# Designing a minibinder against a protein-repair methyltransferase

How can a small helical protein cover a surface where greasy side chains lie among charges and exposed backbone? Burying the greasy parts pays, but polar groups that lose their water need new partners. That was the problem posed by this site on a protein-L-isoaspartate(D-aspartate) O-methyltransferase from a bioreactor metagenome. All structures and binding outcomes here were predicted, and none was measured.

The target: MAELLLGAPLVKTEGLGRVLEIGTGCGYQAAVLGRIAKEVYTIERLRALHEKARDNLRPLRLTNVHLILGDGMQGYPKGAPYAAVISAAGGEKLPEQWCDQLAVGGRLVAPMAGPDGKQVLLVVDKTAVGLKQTILEAVNFVPLKSGVA

The starting binder, with 92 residues and four helices: QNVIDEVADELAEILRQGSSEAIGRLAERLAGRMPERQRQEMRRLSRELAEAMSAEHPDQERIAFLIQQLILIILTQFLLEWLIERRRRAQQ

Here is the predicted structure of the unmutated complex.
């Protein structure tokens, strides 16, 4: 018992830090992020969805989740820099503002259509010397199901 | 969906308790769900975290950074699963 307590420092952490979500939708993902991030800024361009998310989130009393009605293409500079920028929607080109608003060590995640039409996830990691892009494809997942491998 | 909620709840509890070791153990449990490249990075970060925590004079900023990096990898894996599922349902 005492050996399990030796040398194990108690470290306080702010978890994920500051997060920007592009596309609030109904607010579900913002609520999940609010449990593990210091601050969540989530921006929605459609007023109806923004109001739905506000109503959905109100009883949860997540004081660290900030809902913004606006155009997410510019990011949200007032909350920058971010440890993560997460987009529910992607196009052929990432806005430069999203990467500019990443902290060093931060990550941007956005969906993208691959050359063959399959859905992929674009991941951009900001380092001290630049941006590194990675493509994650669904075929890279390994199911955890069952004892027949 | 339910796996994402369970992991998020577990992670939130670990962060509330302030246990750096528990974050590392969670990351190792989830490694099998990840593509090989992400698995290798996850294992590297977990090893670095264990080393930083065992140092004679632990660097709290280094430890916090490594924890954030582990959380980002975990979150990326679950966001990939979530976004793919959302897009598949929207196309049906």

Each candidate was made from the best design so far, its parent, and compared with it. Changes always refer to binder residues.

## 1. G18->Y

Engineered into the starting design, G18->Y greatly loosened predicted binding. The glycine, in the loop after helix 1, had made a backbone-to-backbone hydrogen bond with target V11. With tyrosine, no reliable pose emerged. The loop may have needed glycine's small size or flexibility.

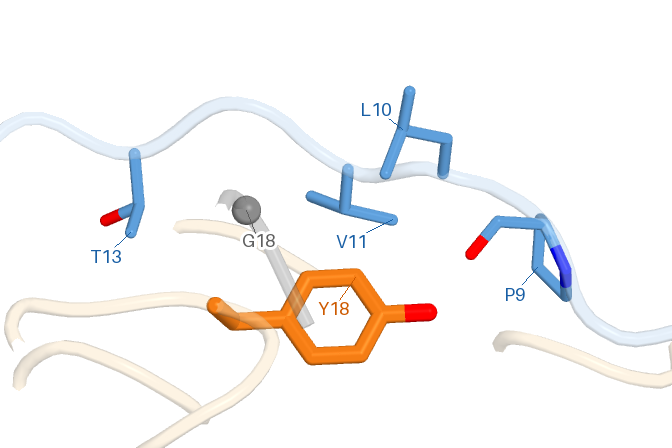
G18->Y laid onto the parent's pose near target P9, L10, V11 and T13, with the old side chain gray, the new one orange and target residues blue. Dashes in these pictures mark polar contacts in a single prediction; the text counts only contacts that most of the models share.

## 2. S19->M, E81->V and R86->I

The computed verdict on S19->M, E81->V and R86->I together was a large loss. Position 19, on helix 2, traded a faint touch on target V11 for one on L10. On helix 4, position 81 stayed clear of the target and 86 lost its slight contact with target A88. The pose shifted and binder G18 lost its hydrogen bond, but no single change could be blamed.

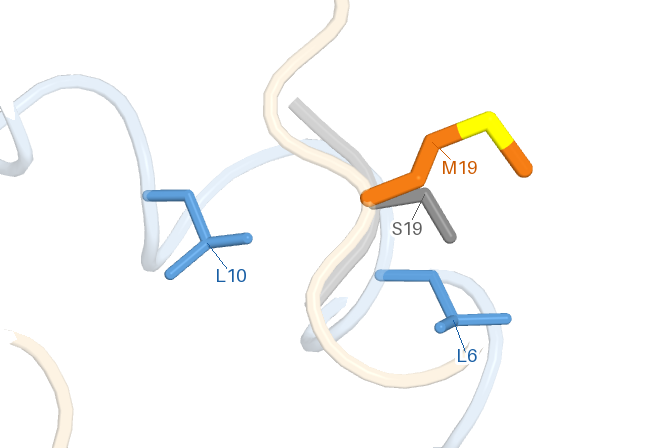
S19->M beside target L6 and L10.

## 3. Q38->F

With Q38->F, the complex was predicted to form less readily. This helix 3 glutamine had rested on target L136, and phenylalanine reached V123 as well. However, the binder shifted and its G18 hydrogen bond disappeared. The extra hydrophobic contact apparently did not repay that rearrangement.

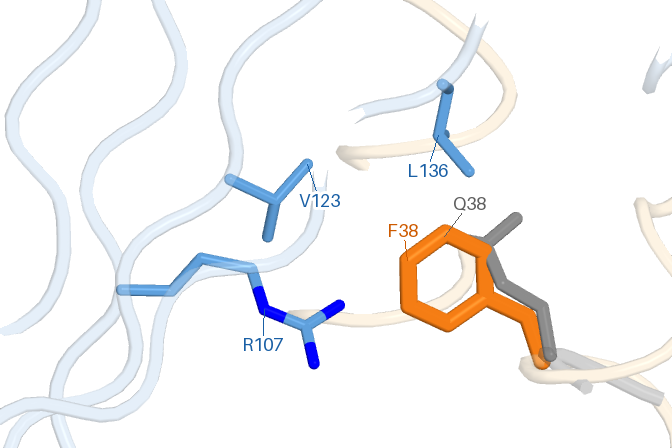
Q38->F with target R107, V123 and L136.

## 4. L11->F, Q17->A and G32->L

For the variant combining L11->F, Q17->A and G32->L, predicted affinity fell sharply. On helix 1, L11 had leaned against target I36 and Q17 had grazed target L10, while G32 on helix 2 had no lasting contact. No dependable pose remained. Added bulk may have disturbed the binder's packing, though the three effects could not be separated.

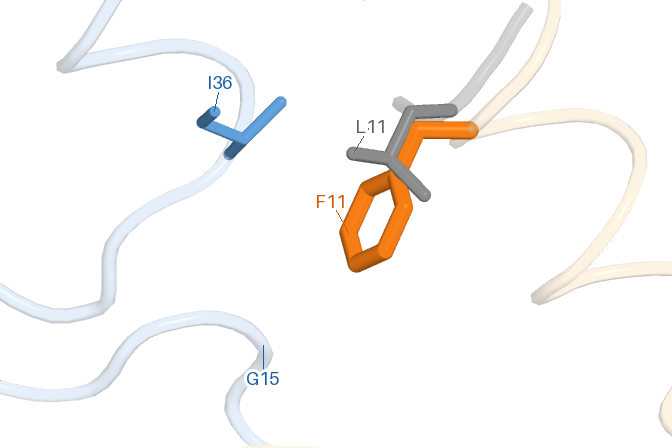
L11->F laid onto the parent's pose near target G15 and I36.

## 5. A64->D

With A64->D adopted, the target was expected to be held more tightly, and this candidate became the parent. The helix 4 alanine had made no consistent contact, and aspartate only brushed target V11. Farther along the helix, binder L75 gained packing against target I86. The benefit may therefore have been indirect.

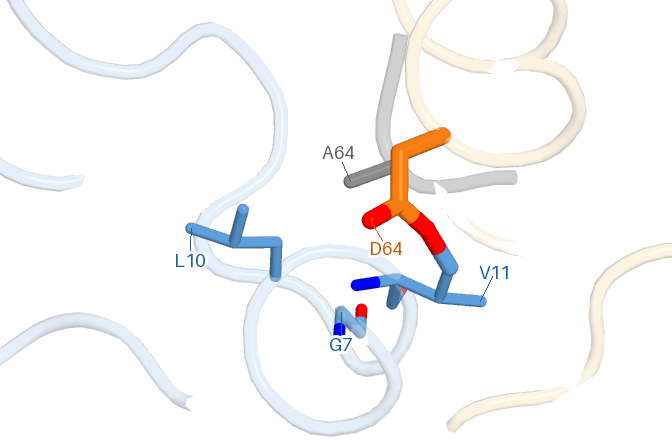
A64->D near target G7, L10 and V11.

## 6. G18->E

Introducing G18->E loosened predicted binding severely. In this parent the glycine only skimmed target K12 and T13. Glutamate lay against K12, yet bringing opposite charges together was not enough. Two very different replacements had now fared badly, suggesting that the loop depended on glycine itself.

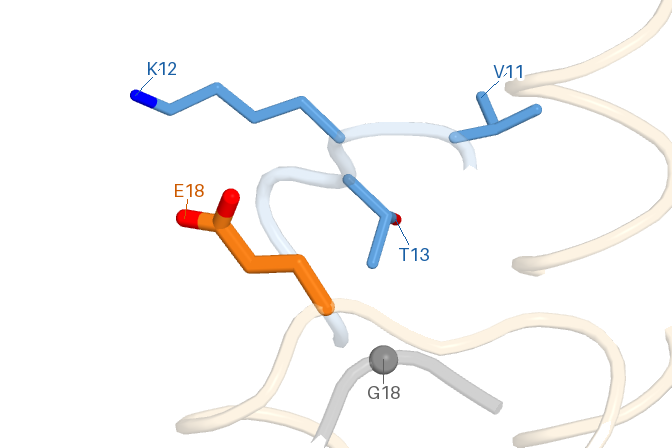
G18->E with target V11, K12 and T13.

## 7. S20->L, Q68->N and L79->H

For S20->L, Q68->N and L79->H, the computed verdict was a gain, and all three were carried forward. On helix 2, leucine packed against target A8 and V11, where serine had hardly reached V11. On helix 4, position 68 exchanged a hydrogen bond to the target's G15 backbone for packing on L16.

Histidine at 79 kept leucine's contacts with target I86 and V109, and added hydrogen bonds to Q29 and the S87 backbone. A ring that both packs and hydrogen-bonds plausibly suited this mixed surface. The pose also shifted, bringing new helix 1 contacts with target Y28 and V32, so the credit belonged to the set.

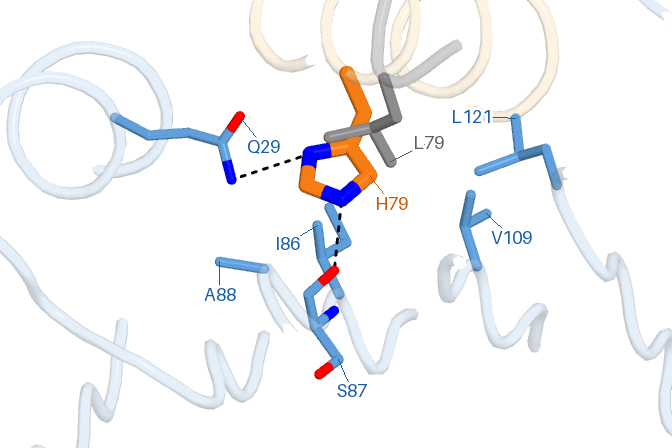
L79->H among target Q29, I86, S87, A88, V109 and L121.

## 8. S46->E

After S46->E, the complex was predicted to form about as readily, and the parent stayed. Serine and glutamate at this helix 3 position both just grazed target M1, L4 and L5. The acid found no new partner, and some packing elsewhere was lost at no evident cost.

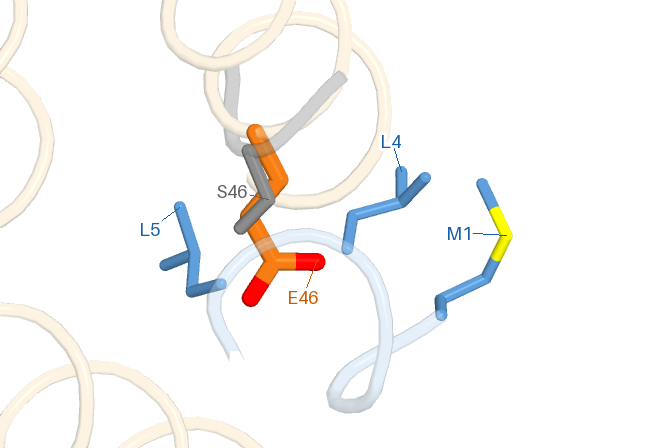
S46->E beside target M1, L4 and L5.

## 9. R43->K

The R43->K variant's predicted affinity was maintained, and the change was not kept. Both residues, on helix 3, lay against target M1. Lysine preserved the positive charge and long aliphatic stem, which presumably sufficed.

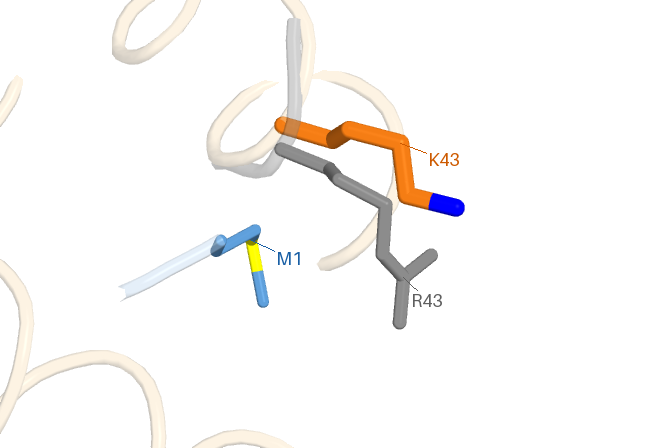
R43->K next to target M1.

## 10. L15->R

Given L15->R, the binder was expected to hold the target more tightly, making this the new parent. The helix 1 leucine had packed on target I36. Arginine kept that contact, added packing on E14 and G15, and hydrogen-bonded to the backbones of target E14 and A37. Its stem seemed to stand in for leucine while its tip satisfied exposed carbonyls. The gain came despite the loss of a salt bridge between binder D9 and target R35.

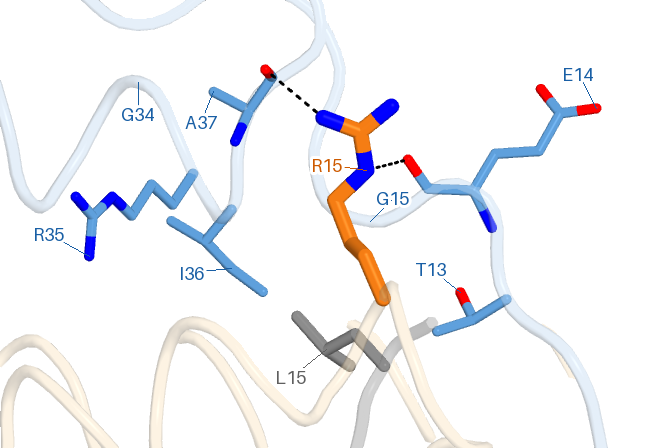
L15->R among target T13, E14, G15, G34, R35, I36 and A37.

## 11. F78->M

Built into the parent, F78->M loosened predicted binding. Both side chains, on helix 4, packed against target V32. Binder D9 recovered its salt bridge, but binder R15 lost its packing on target E14 and G15. The rigid ring may have seated the binder better than flexible methionine did.

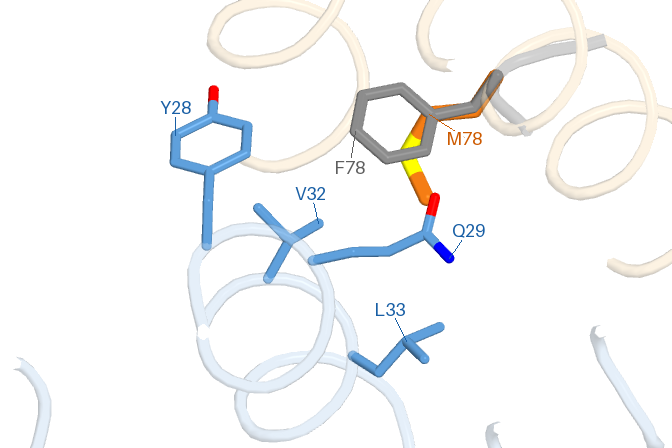
F78->M with target Y28, Q29, V32 and L33.

## 12. I23->L

The computed verdict on I23->L was a loss. Isoleucine on helix 2 had lightly touched target L5, whereas leucine made no steady contact. Binder R15, S46 and I67 each lost a contact too, hinting that moving one methyl branch had altered how the helices sat.

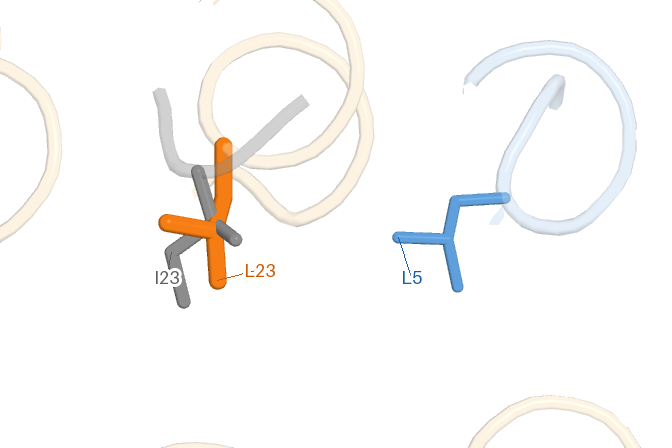
I23->L near target L5.

## 13. S46->E

When the current parent underwent S46->E, the complex was predicted to form far less readily. Serine now packed against target L4, and glutamate left no trustworthy pose. The same change had been neutral before L15->R. Perhaps the closer fit left less room for a large, charged group.

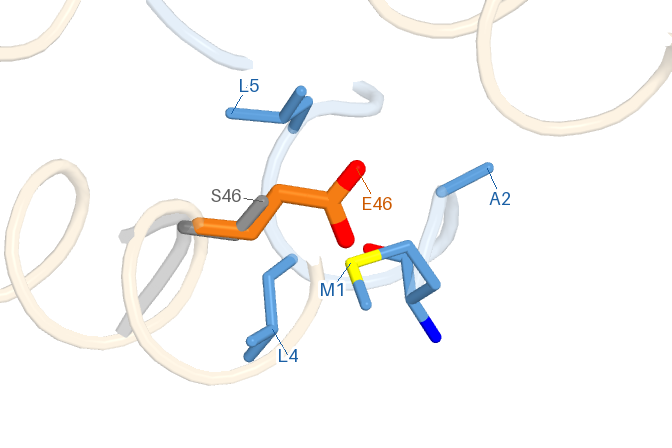
S46->E laid onto the parent's pose near target M1, A2, L4 and L5.

## 14. Q17->N

The Q17->N variant's predicted affinity decreased. Either amide, at the end of helix 1, made only glancing contact with target L10. Nearby, binder R15 picked up target R35 but lost its hydrogen bond to E14 and its packing on E14 and G15. The shorter residue probably acted by unsettling that arginine.

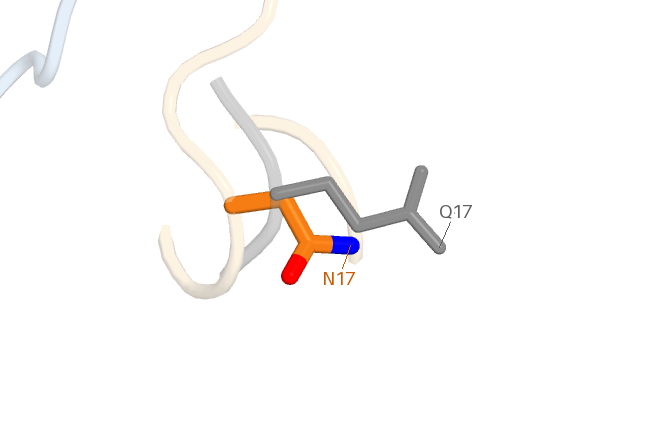
Close-up of Q17->N, with no target residue near enough to be drawn.

## 15. N68->D

With N68->D, the target was expected to be held much more weakly. Asparagine on helix 4 had rested against target L16, and aspartate gave no convincing pose. Since the two are nearly the same shape, the likely cause was a negative charge, or a missing hydrogen-bond donor, beside leucine and backbone carbonyls.

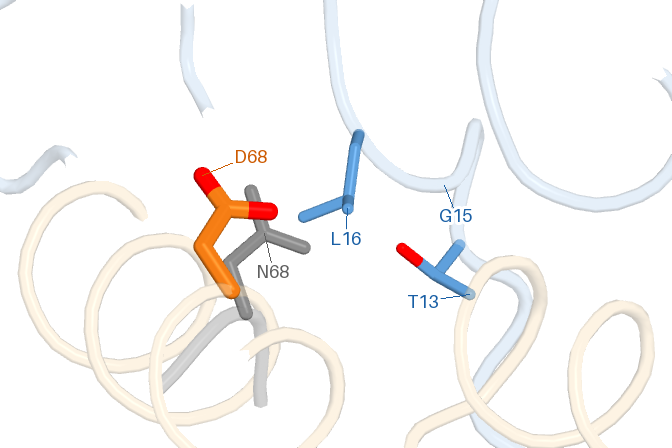
N68->D laid onto the parent's pose near target T13, G15 and L16.

## 16. R37->A

Engineered into the parent, R37->A preserved predicted binding and was not retained. The helix 3 arginine had skirted target T134 and I135, and alanine just reached L136. This long side chain apparently contributed little.

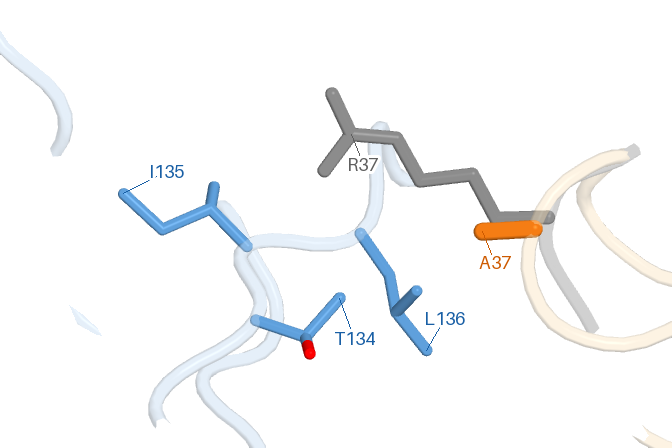
R37->A beside target T134, I135 and L136.

## 17. R43->E

The computed verdict on R43->E was a large loss. Arginine had packed against target M1, and with glutamate the binder found no reliable pose. Lysine had been tolerated in an earlier parent, so charge seemed to matter, although a contact with methionine did not explain why.

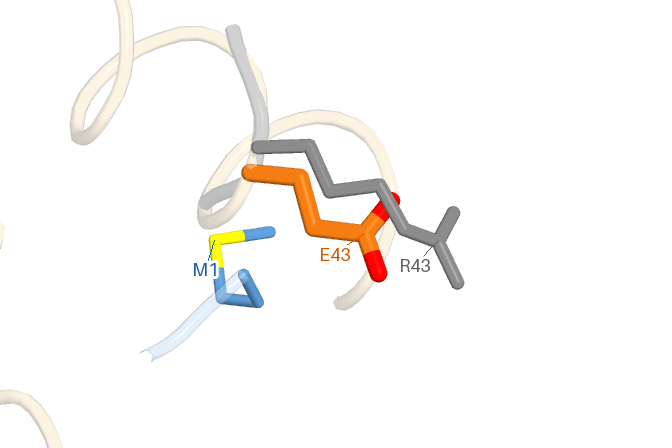
R43->E laid onto the parent's pose next to target M1.

## 18. N68->Q

After N68->Q, the complex was predicted to form about as readily, so asparagine stayed. Glutamine kept the packing on target L16 and added a hydrogen bond to the target's G105 backbone, without a net benefit. Either neutral amide served, suggesting that candidate 7 owed its gain mainly to its other changes.

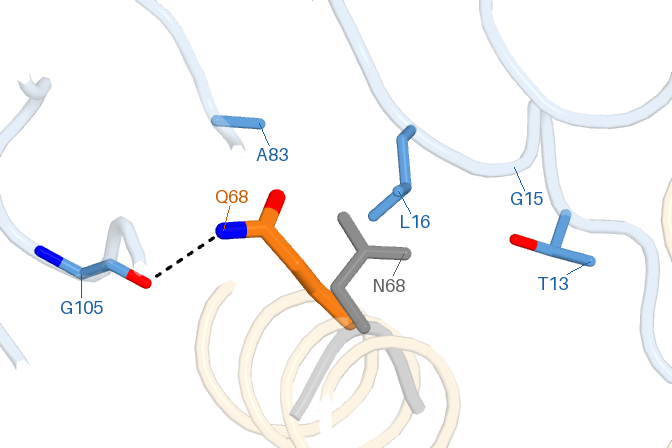
N68->Q among target T13, G15, L16, A83 and G105.

## What this target wants from a binder

The best design was candidate 10, which carried L15->R, S20->L, A64->D, Q68->N and L79->H. It was predicted to bind far better than the start, with a confidently modelled interface.

Its sequence: QNVIDEVADELAEIRRQGSLEAIGRLAERLAGRMPERQRQEMRRLSRELAEAMSAEHPDQERIDFLINQLILIILTQFHLEWLIERRRRAQQ

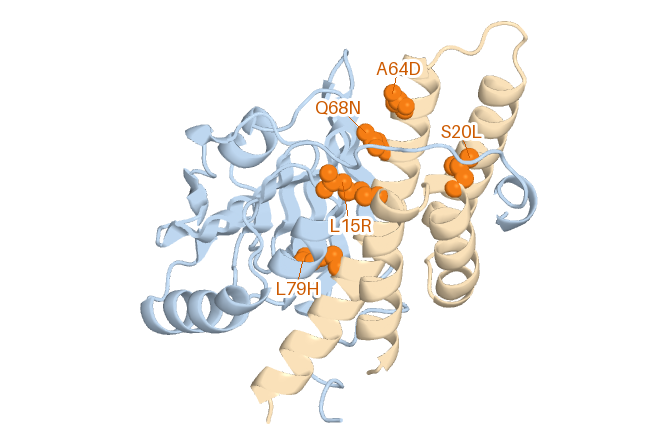
The final complex, with the target pale blue, the binder pale orange and the side chains that differ from the start as orange spheres.

Helix 4 carried much of the modelled interface. Binder I71, L72, L75 and F78 covered target L16, V32, L33 and I36, while binder L80, L83 and I84 gathered around target F141. Binder Q69, T76, R86 and R87 supplied hydrogen bonds alongside this hydrophobic stripe.

The predictions favored side chains that could both pack and hydrogen-bond where greasy residues met exposed backbone: arginine at binder position 15 and histidine at 79, the latter tested only together with leucine at 20 and asparagine at 68. They also favored aspartate at 64, a neutral amide at 68 and a positive residue at 43, along with keeping the binder's G18, Q17, I23, Q38 and F78. Position 37 did not need its arginine.

They disfavored replacing the loop glycine, and placing acids at 43, at 68 or, once R15 was present, at 46. Above all, they favored added contacts that left the binder's hold on the target loop from V11 to L16 intact.